Side-chain substitutions in a nanobody against ribosomal protein bS20

A helical surface rich in lysine and arginine poses a chemical problem: a binder must find enough area to bury without stripping water from charges that it cannot pair. The target here, bacterial small ribosomal subunit protein bS20, presented such a surface to a nanobody (VHH). All structures and outcomes were computed, so "better" and "poorer" refer to predicted interfaces, not measured affinities.

Target sequence: MAHHKSAIKRIRTEQKARSRNRYYKRRVKEAIKSVLSSQNKEEALENFKRTVSLLDKLVNKRIFHRNKAANRKAKLARYINSLEQ

Starting nanobody: QVQLVESGGGLVQAGGSLRLSCAASGFTDDNYDFAWFRRAPGKEREFVAAILSIFDTTFYTDSVKGRFTISRDHAKNTVSLQMNSLRPEDTAVYYCAARKNTRPNKDPEAGKYWGQGTRVTVSA

Predicted starting complex, target first:
Amino acid sequence: MAHHKSAIKRIRTEQKARSRNRYYKRRVKEAIKSVLSSQNKEEALENFKRTVSLLDKLVNKRIFHRNKAANRKAKLARYINSLEQ
Amino acid sequence: QVQLVESGGGLVQAGGSLRLSCAASGFTDDNYDFAWFRRAPGKEREFVAAILSIFDTTFYTDSVKGRFTISRDHAKNTVSLQMNSLRPEDTAVYYCAARKNTRPNKDPEAGKYWGQGTRVTVSA
């Protein structure tokens, strides 16, 4: 008897988690886009700082993998350093 | 030398779908961004969609968001544009373009390569 109610609760918890993860993944994509669409190095750096803050927050919440976040930050930093102004 | 060859254009009725393909060859590295542009009769060439080498990040002009999807197959060196829910105003010659991604604030036409175009006609 308890197994049916426990299974239903687990399904609802998983659906809520999937929705939250999809929301934060979209926010990460939008933050990265803001860096890549910047008009100059100064704007790109400001958007990068916000992106790093978001990634660090999500790693701490265990919504985003630490190694994936580090790779994204490193690649964006190299991109910004290659900008000519 | 760098070459871009488009294919997949044709005649389709409104509401229909087409998938354009761009075969890319002659590139010496992966530091190229790719884009689709289109030129309707009597109009200037306009941006449609882009896919950047960094993270395969995509951009779309507002009129195609939600209907068109740009994608890249790194193994086949092809860039595709899936066009759904087509409208008569999407009628145009579609061009594949490539550019090195190191120059966001330089001349936007420097180092840019173009295909010959593929015609898309959307009938009412």
């Amino acid at each position: 008897m308890a197994h049916h109610k426990s299974a239903i609760k687990r399904i609802r918890t998983e659906q809520k988690a999937r929705s939250r993860n999809r929301y934060y993944k979209r926010r990460v994509k939008e933050a990265i886009k803001s860096v890549l669409s910047s008009q100059n190095k100064e704007e790109a750096l400001e958007n990068f700082k916000r992106t790093v803050s978001l990634l660090d927050k999500l790693v701490n919440k265990r919504i985003f993998h630490r190694n994936k976040a580090a790779n994204r930050k490193a690649k964006l930093a190299r991109y910004i350093n290659s900008l000519e102004q | 030398q760098v070459q871009l060859v488009e294919s997949g254009g044709g005649l389709v009725q409104a509401g229909g779908s087409l998938r354009l393909s761009c075969a890319a060859s002659g590139f010496t590295d992966d530091n190229y961004d790719f884009a689709w542009f289109r030129r309707a009769p009597g109009k200037e060439r306009e941006f449609v969609a882009a896919i950047l080498s960094i993270f395969d990040t995509t951009f779309y002009t507002d009129s195609v968001k939600g209907r068109f999807t740009i994608s890249r197959d790194h193994a086949k060196n092809t860039v595709s544009l899936q066009m759904n829910s087509l409208r008569p105003e999407d009628t145009a010659v579609y061009y594949c373009a490539a550019r090195k991604n190191t120059r966001p604030n330089k001349d936007p036409e420097a180092g840019k390569y173009w295909g010959q175009g593929t015609r898309v006609t959307v009938s009412a």

Residues were numbered sequentially along each chain, not by an antibody scheme. Each design was made from and compared with the parent, the best design up to that point. All substitutions were in the binder.

Design 1. F55→G removed an aromatic side chain from CDR2 of the starting nanobody, which had no reliable pose from which to read contacts. The result was a poorer predicted binder, also without a dependable pose, and was set aside. The ring may have been useful, but no contact could show how.

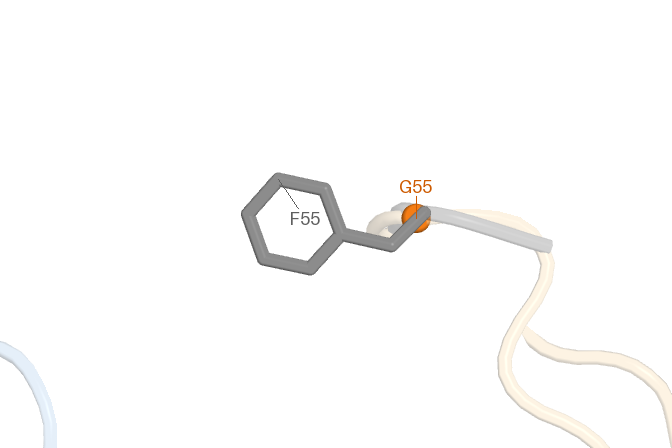
F55→G, with the old binder laid onto the new pose and no target residue near enough to draw; close-ups show old side chains in gray, new ones in orange and target residues in blue. Throughout, dashed lines are the polar contacts of just the one model drawn; only those that persist from model to model count as bonds in the text.

Design 2. N101→Q lengthened a CDR3 amide side chain, whose contacts were unknown, by one methylene. This design was a better predicted binder and became the parent. It had a defined pose, in which Q101 only grazed target Y79, a contact too slight to explain the gain.

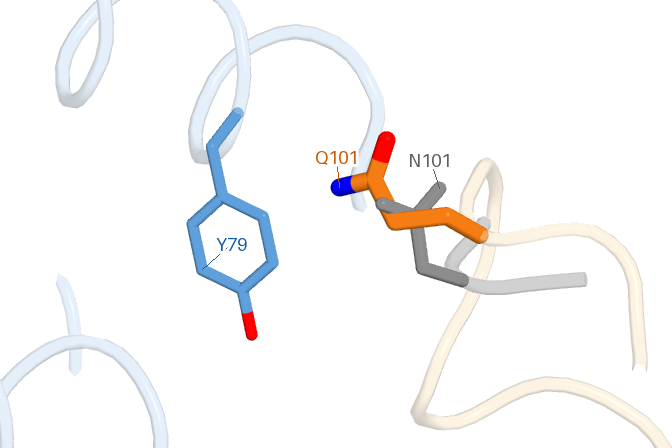
N101→Q beside target Y79.

Design 3. P104→L replaced a CDR3 proline that rested against target Y79. Predicted binding was essentially unchanged, and the parent was kept. L104 found no consistent partner, suggesting that the proline's contact and rigidity had contributed little.

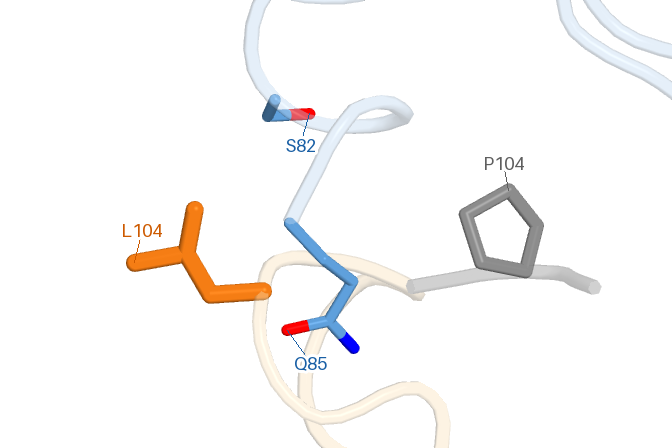
P104→L with target S82 and Q85, the old binder laid onto the new pose.

Design 4. I54→L/F59→D/R103→S altered both CDR2 and CDR3. I54 had packed against target L36, K75, L76 and Y79, and F59 against target K33, L36 and S37, while R103 lay against target E84 in a salt bridge. A far poorer predicted binder resulted and was dropped. It could not be placed reliably. Putting a carboxylate beside target L36 may have been costly, but the three effects were inseparable.

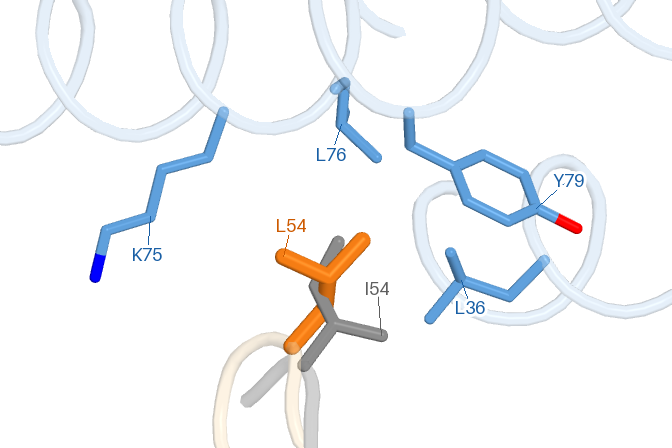
I54→L with target L36, K75, L76 and Y79.

Design 5. F55→S put a small hydroxyl side chain where the ring had contacted target I32, R72, K75 and L76. The design was a far poorer predicted binder, so the parent stood. No trustworthy pose remained. Serine probably could not cover the nonpolar patch formed by the two aliphatic residues and the hydrocarbon stems of the two basic ones.

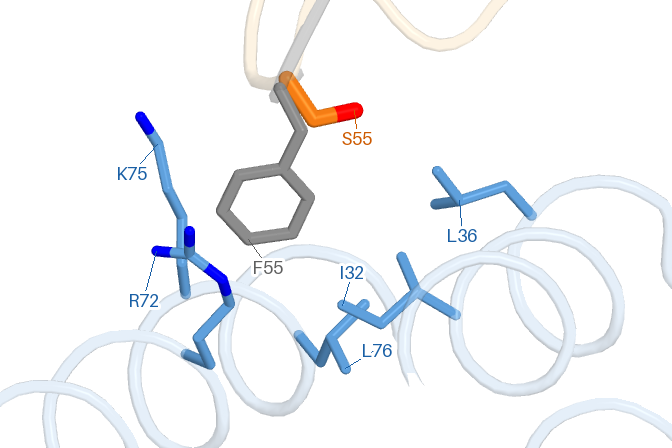
F55→S, laid onto the parent's pose, with target I32, L36, R72, K75 and L76.

Design 6. L52→I/F55→P/Q101→L changed the same ring, a CDR2 leucine lying on target L36, and the glutamine near target Y79. This combination was rejected as a far poorer predicted binder. Its placement was uncertain. Loss of the ring could have sufficed, given design 5, although the other substitutions may have contributed.

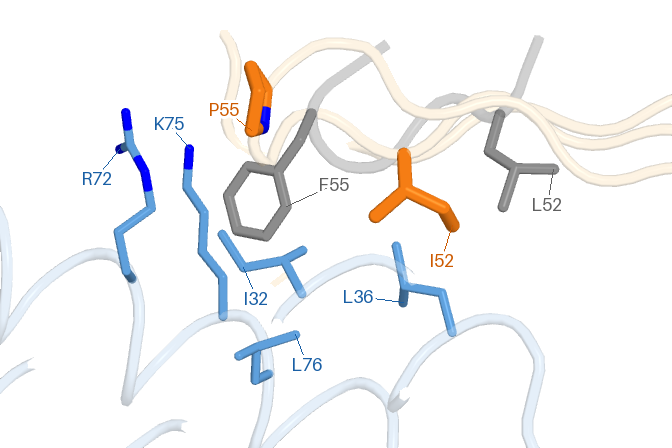
F55→P and L52→I with target I32, L36, R72, K75 and L76.

Design 7. F55→W/T102→G/P104→L enlarged the ring on target I32, R72, K75 and L76, removed a side chain that brushed target S82, and replaced the proline on target Y79. The design was a better predicted binder, and all three substitutions were carried forward. W55 kept the same partners, G102 lightly touched target Y79, S82 and L83, and L104 skimmed target S38 and Q39. The indole may have buried more surface, or glycine may have eased the loop's fit, but neither was tested alone.

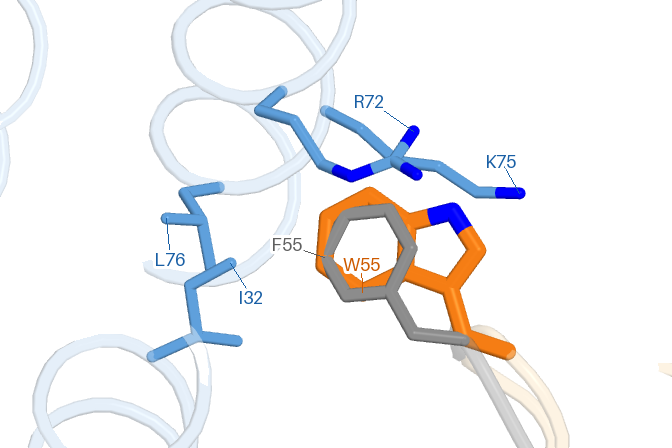
F55→W with target I32, R72, K75 and L76.

Design 8. W55→L/T57→L/T58→P replaced the indole and two CDR2 threonines. T57 had rested on target K33 and L36, and T58 had made a backbone hydrogen bond to target K33. The parent was retained, as this was a far poorer predicted binder. No clear pose emerged. Leucine lacks a broad flat face and proline restricts the backbone, so several causes were plausible.

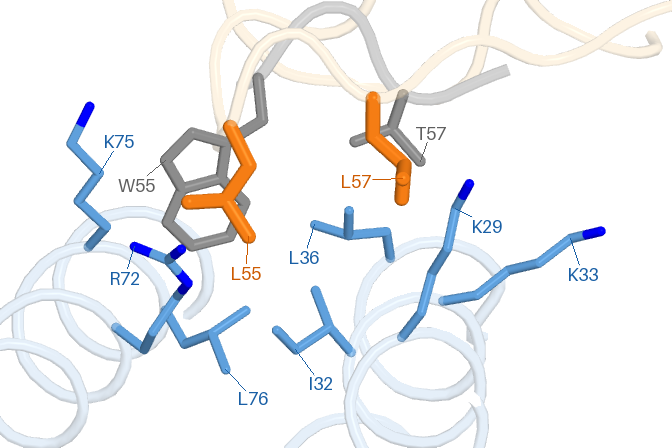
W55→L and T57→L with target K29, I32, K33, L36, R72, K75 and L76.

Design 9. R103→Y exchanged the arginine paired with target E84 for a neutral aromatic residue. It gave neither a better nor a poorer predicted binder and was not adopted. Y103 scarcely reached target E84, which implied that the salt bridge had been worth little, as is common for exposed ion pairs.

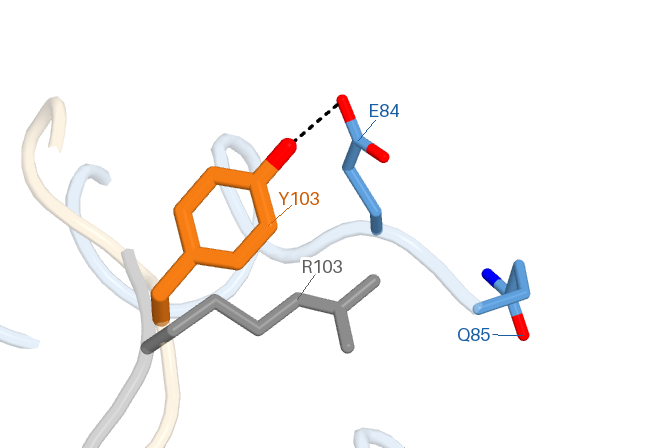
R103→Y with target E84 and Q85.

Design 10. T57→S/F59→V/G102→V shrank two side chains that together covered target K33, L36 and S37, and added bulk near target Y79, S82 and L83. The outcome was a far poorer predicted binder, which was discarded. S57 just reached target L36 and neither valine held a contact, although binder I54 gained packing against target L76 and Y79. Reduced CDR2 coverage or a stiffer CDR3 could have been responsible.

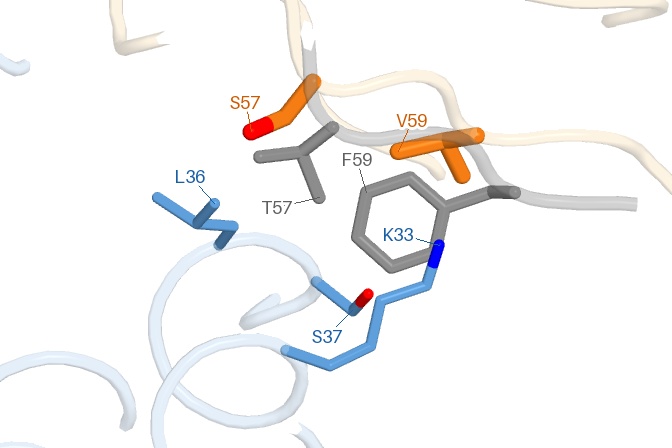
F59→V and T57→S with target K33, L36 and S37.

Design 11. W55→P removed the indole from target I32, R72, K75 and L76. This substitution alone made a far poorer predicted binder and was not kept. The pose became unreliable, as with every nonaromatic residue tried here, pointing to loss of the ring, perhaps compounded by backbone strain.

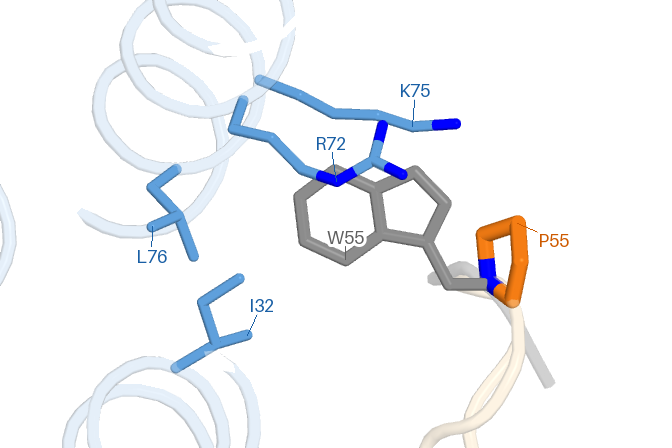
W55→P, laid onto the parent's pose, with target I32, R72, K75 and L76.

Design 12. R103→L put a branched hydrocarbon in place of the salt-bridge partner of target E84. A better predicted binder resulted and became the parent. L103 nestled against target L36, S38, N40, A44 and L83. Binder I54 gained packing on target Y79, the backbone of binder G102 hydrogen-bonded to that tyrosine, and binder L104 formed a backbone-to-backbone hydrogen bond with target L36. Leucine apparently fitted a recess that arginine and tyrosine had not used, seating the surrounding loop.

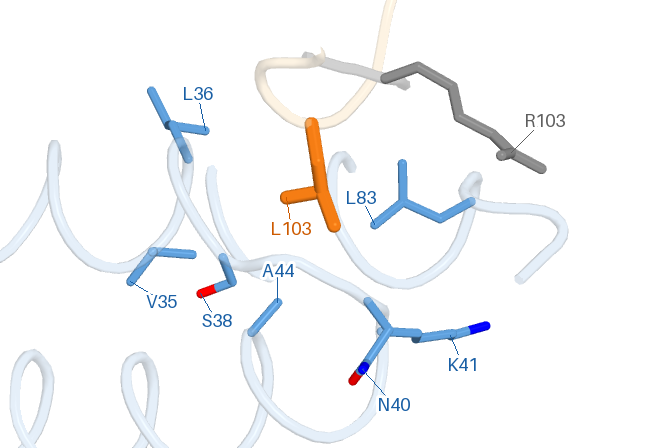
R103→L with target V35, L36, S38, N40, K41, A44 and L83.

Design 13. L104→Y enlarged the residue that lay against target S37 and hydrogen-bonded to the backbone of target L36. The design was a far poorer predicted binder, leaving the parent in place. Y104 preserved both interactions, but binder L103 lost its packing on target L36 and A44. The bulkier ring may have unseated its neighbor.

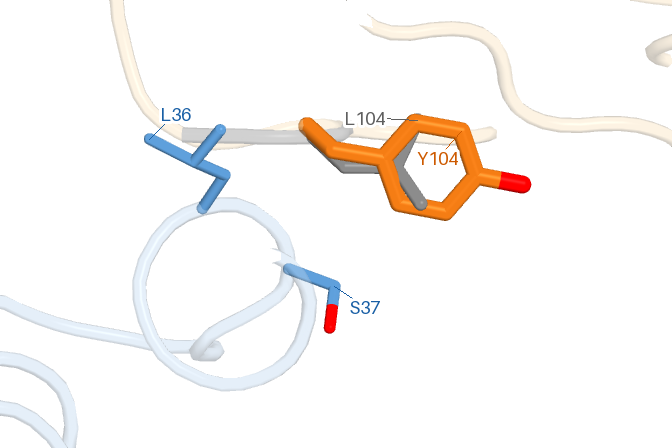
L104→Y with target L36 and S37.

Design 14. F59→Q placed a polar amide where a phenyl ring had covered target K33, L36 and S37. It produced a far poorer predicted binder and was dropped. Q59 hydrogen-bonded to the backbone of target L36, but binder T57 and T58 lost their interactions with target K33, and binder L103 its packing on target L36. The new bond seemingly could not replace a ring that also supported nearby contacts.

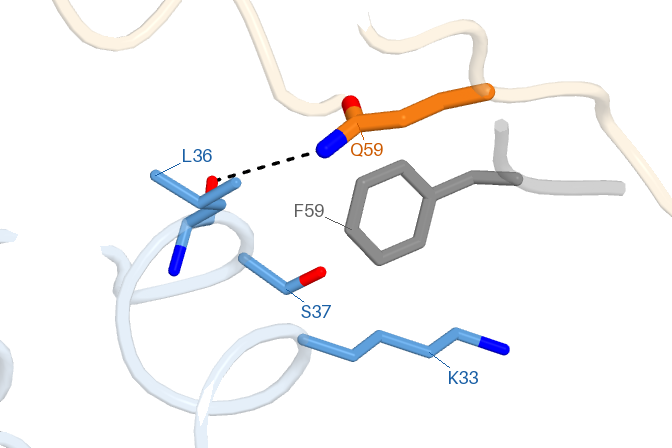
F59→Q with target K33, L36 and S37.

Design 15. I54→V/T58→I/L103→F altered the isoleucine on target L36, K75, L76 and Y79, the threonine bonded to target K33, and the leucine in the recess. This was a far poorer predicted binder and went no further. V54 lost target L76, I58 kept the backbone bond, and F103 had no stable contact. The backbone bond of binder L104 moved from target L36 to Q39. Phenylalanine may have been too large for the recess, although its effect was not isolated.

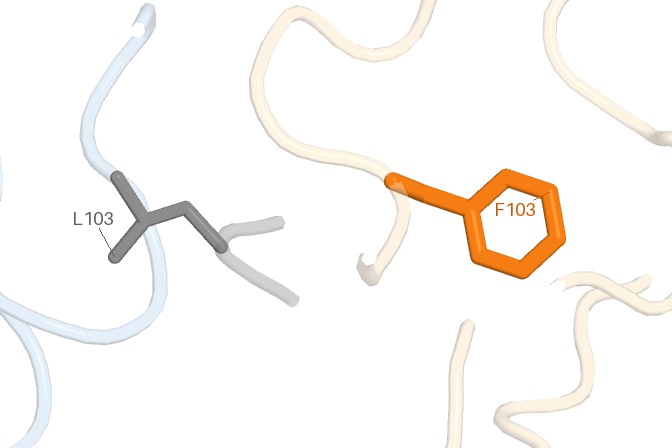
L103→F, with the old binder laid onto the new pose and no target residue near enough to draw.

Design 16. G102→N added a side chain to the glycine whose backbone bonded to target Y79. The design was a far poorer predicted binder and was not retained. N102 instead met target S82, and binder L104 gained packing on target L83. Binder I54 and Q101 no longer packed against target Y79, nor binder L103 against target S38. The loop probably needed glycine's small size or backbone freedom to sit closely.

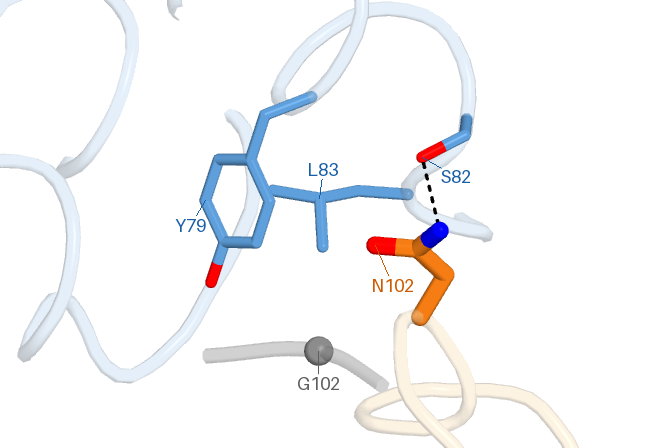
G102→N with target Y79, S82 and L83.

The best design overall was design 12, which carried F55→W/N101→Q/T102→G/R103→L/P104→L. It was a far better predicted binder than the start and had a confidently modelled interface.

Final sequence: QVQLVESGGGLVQAGGSLRLSCAASGFTDDNYDFAWFRRAPGKEREFVAAILSIWDTTFYTDSVKGRFTISRDHAKNTVSLQMNSLRPEDTAVYYCAARKQGLLNKDPEAGKYWGQGTRVTVSA

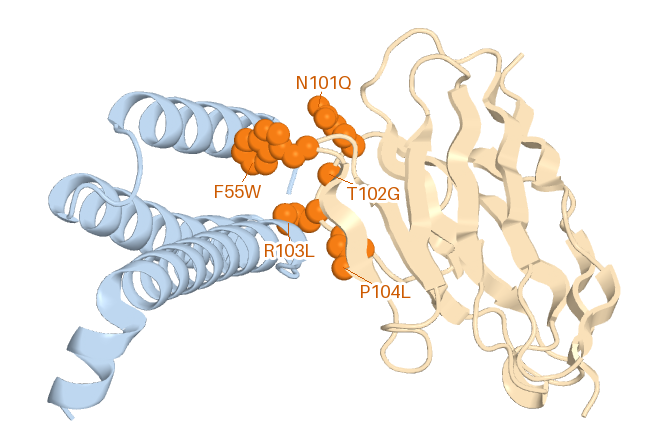
The final complex, with the target in pale blue, the binder in pale orange and side chains that differ from the start as orange spheres.

Despite the target's positive charge, the predictions favored nonpolar packing supported by backbone hydrogen bonds. In CDR2, they favored an aromatic residue at 55 against target I32, R72, K75 and L76, and phenylalanine at 59 over target K33, L36 and S37. Binder L52, I54 and T57 added packing around target L36, and the backbone of binder T58 held target K33, though none of these four was varied alone. In CDR3, they favored glutamine at 101 and glycine at 102 beside target Y79, and leucine at 103 between target L36 and L83 in preference to a salt bridge. Leucine at 104 accommodated this arrangement. The changes to avoid, by these predictions, were loss of the ring at binder position 55 or 59, an added side chain at 102, tyrosine at 104 and, less certainly, an aromatic replacement for leucine at 103.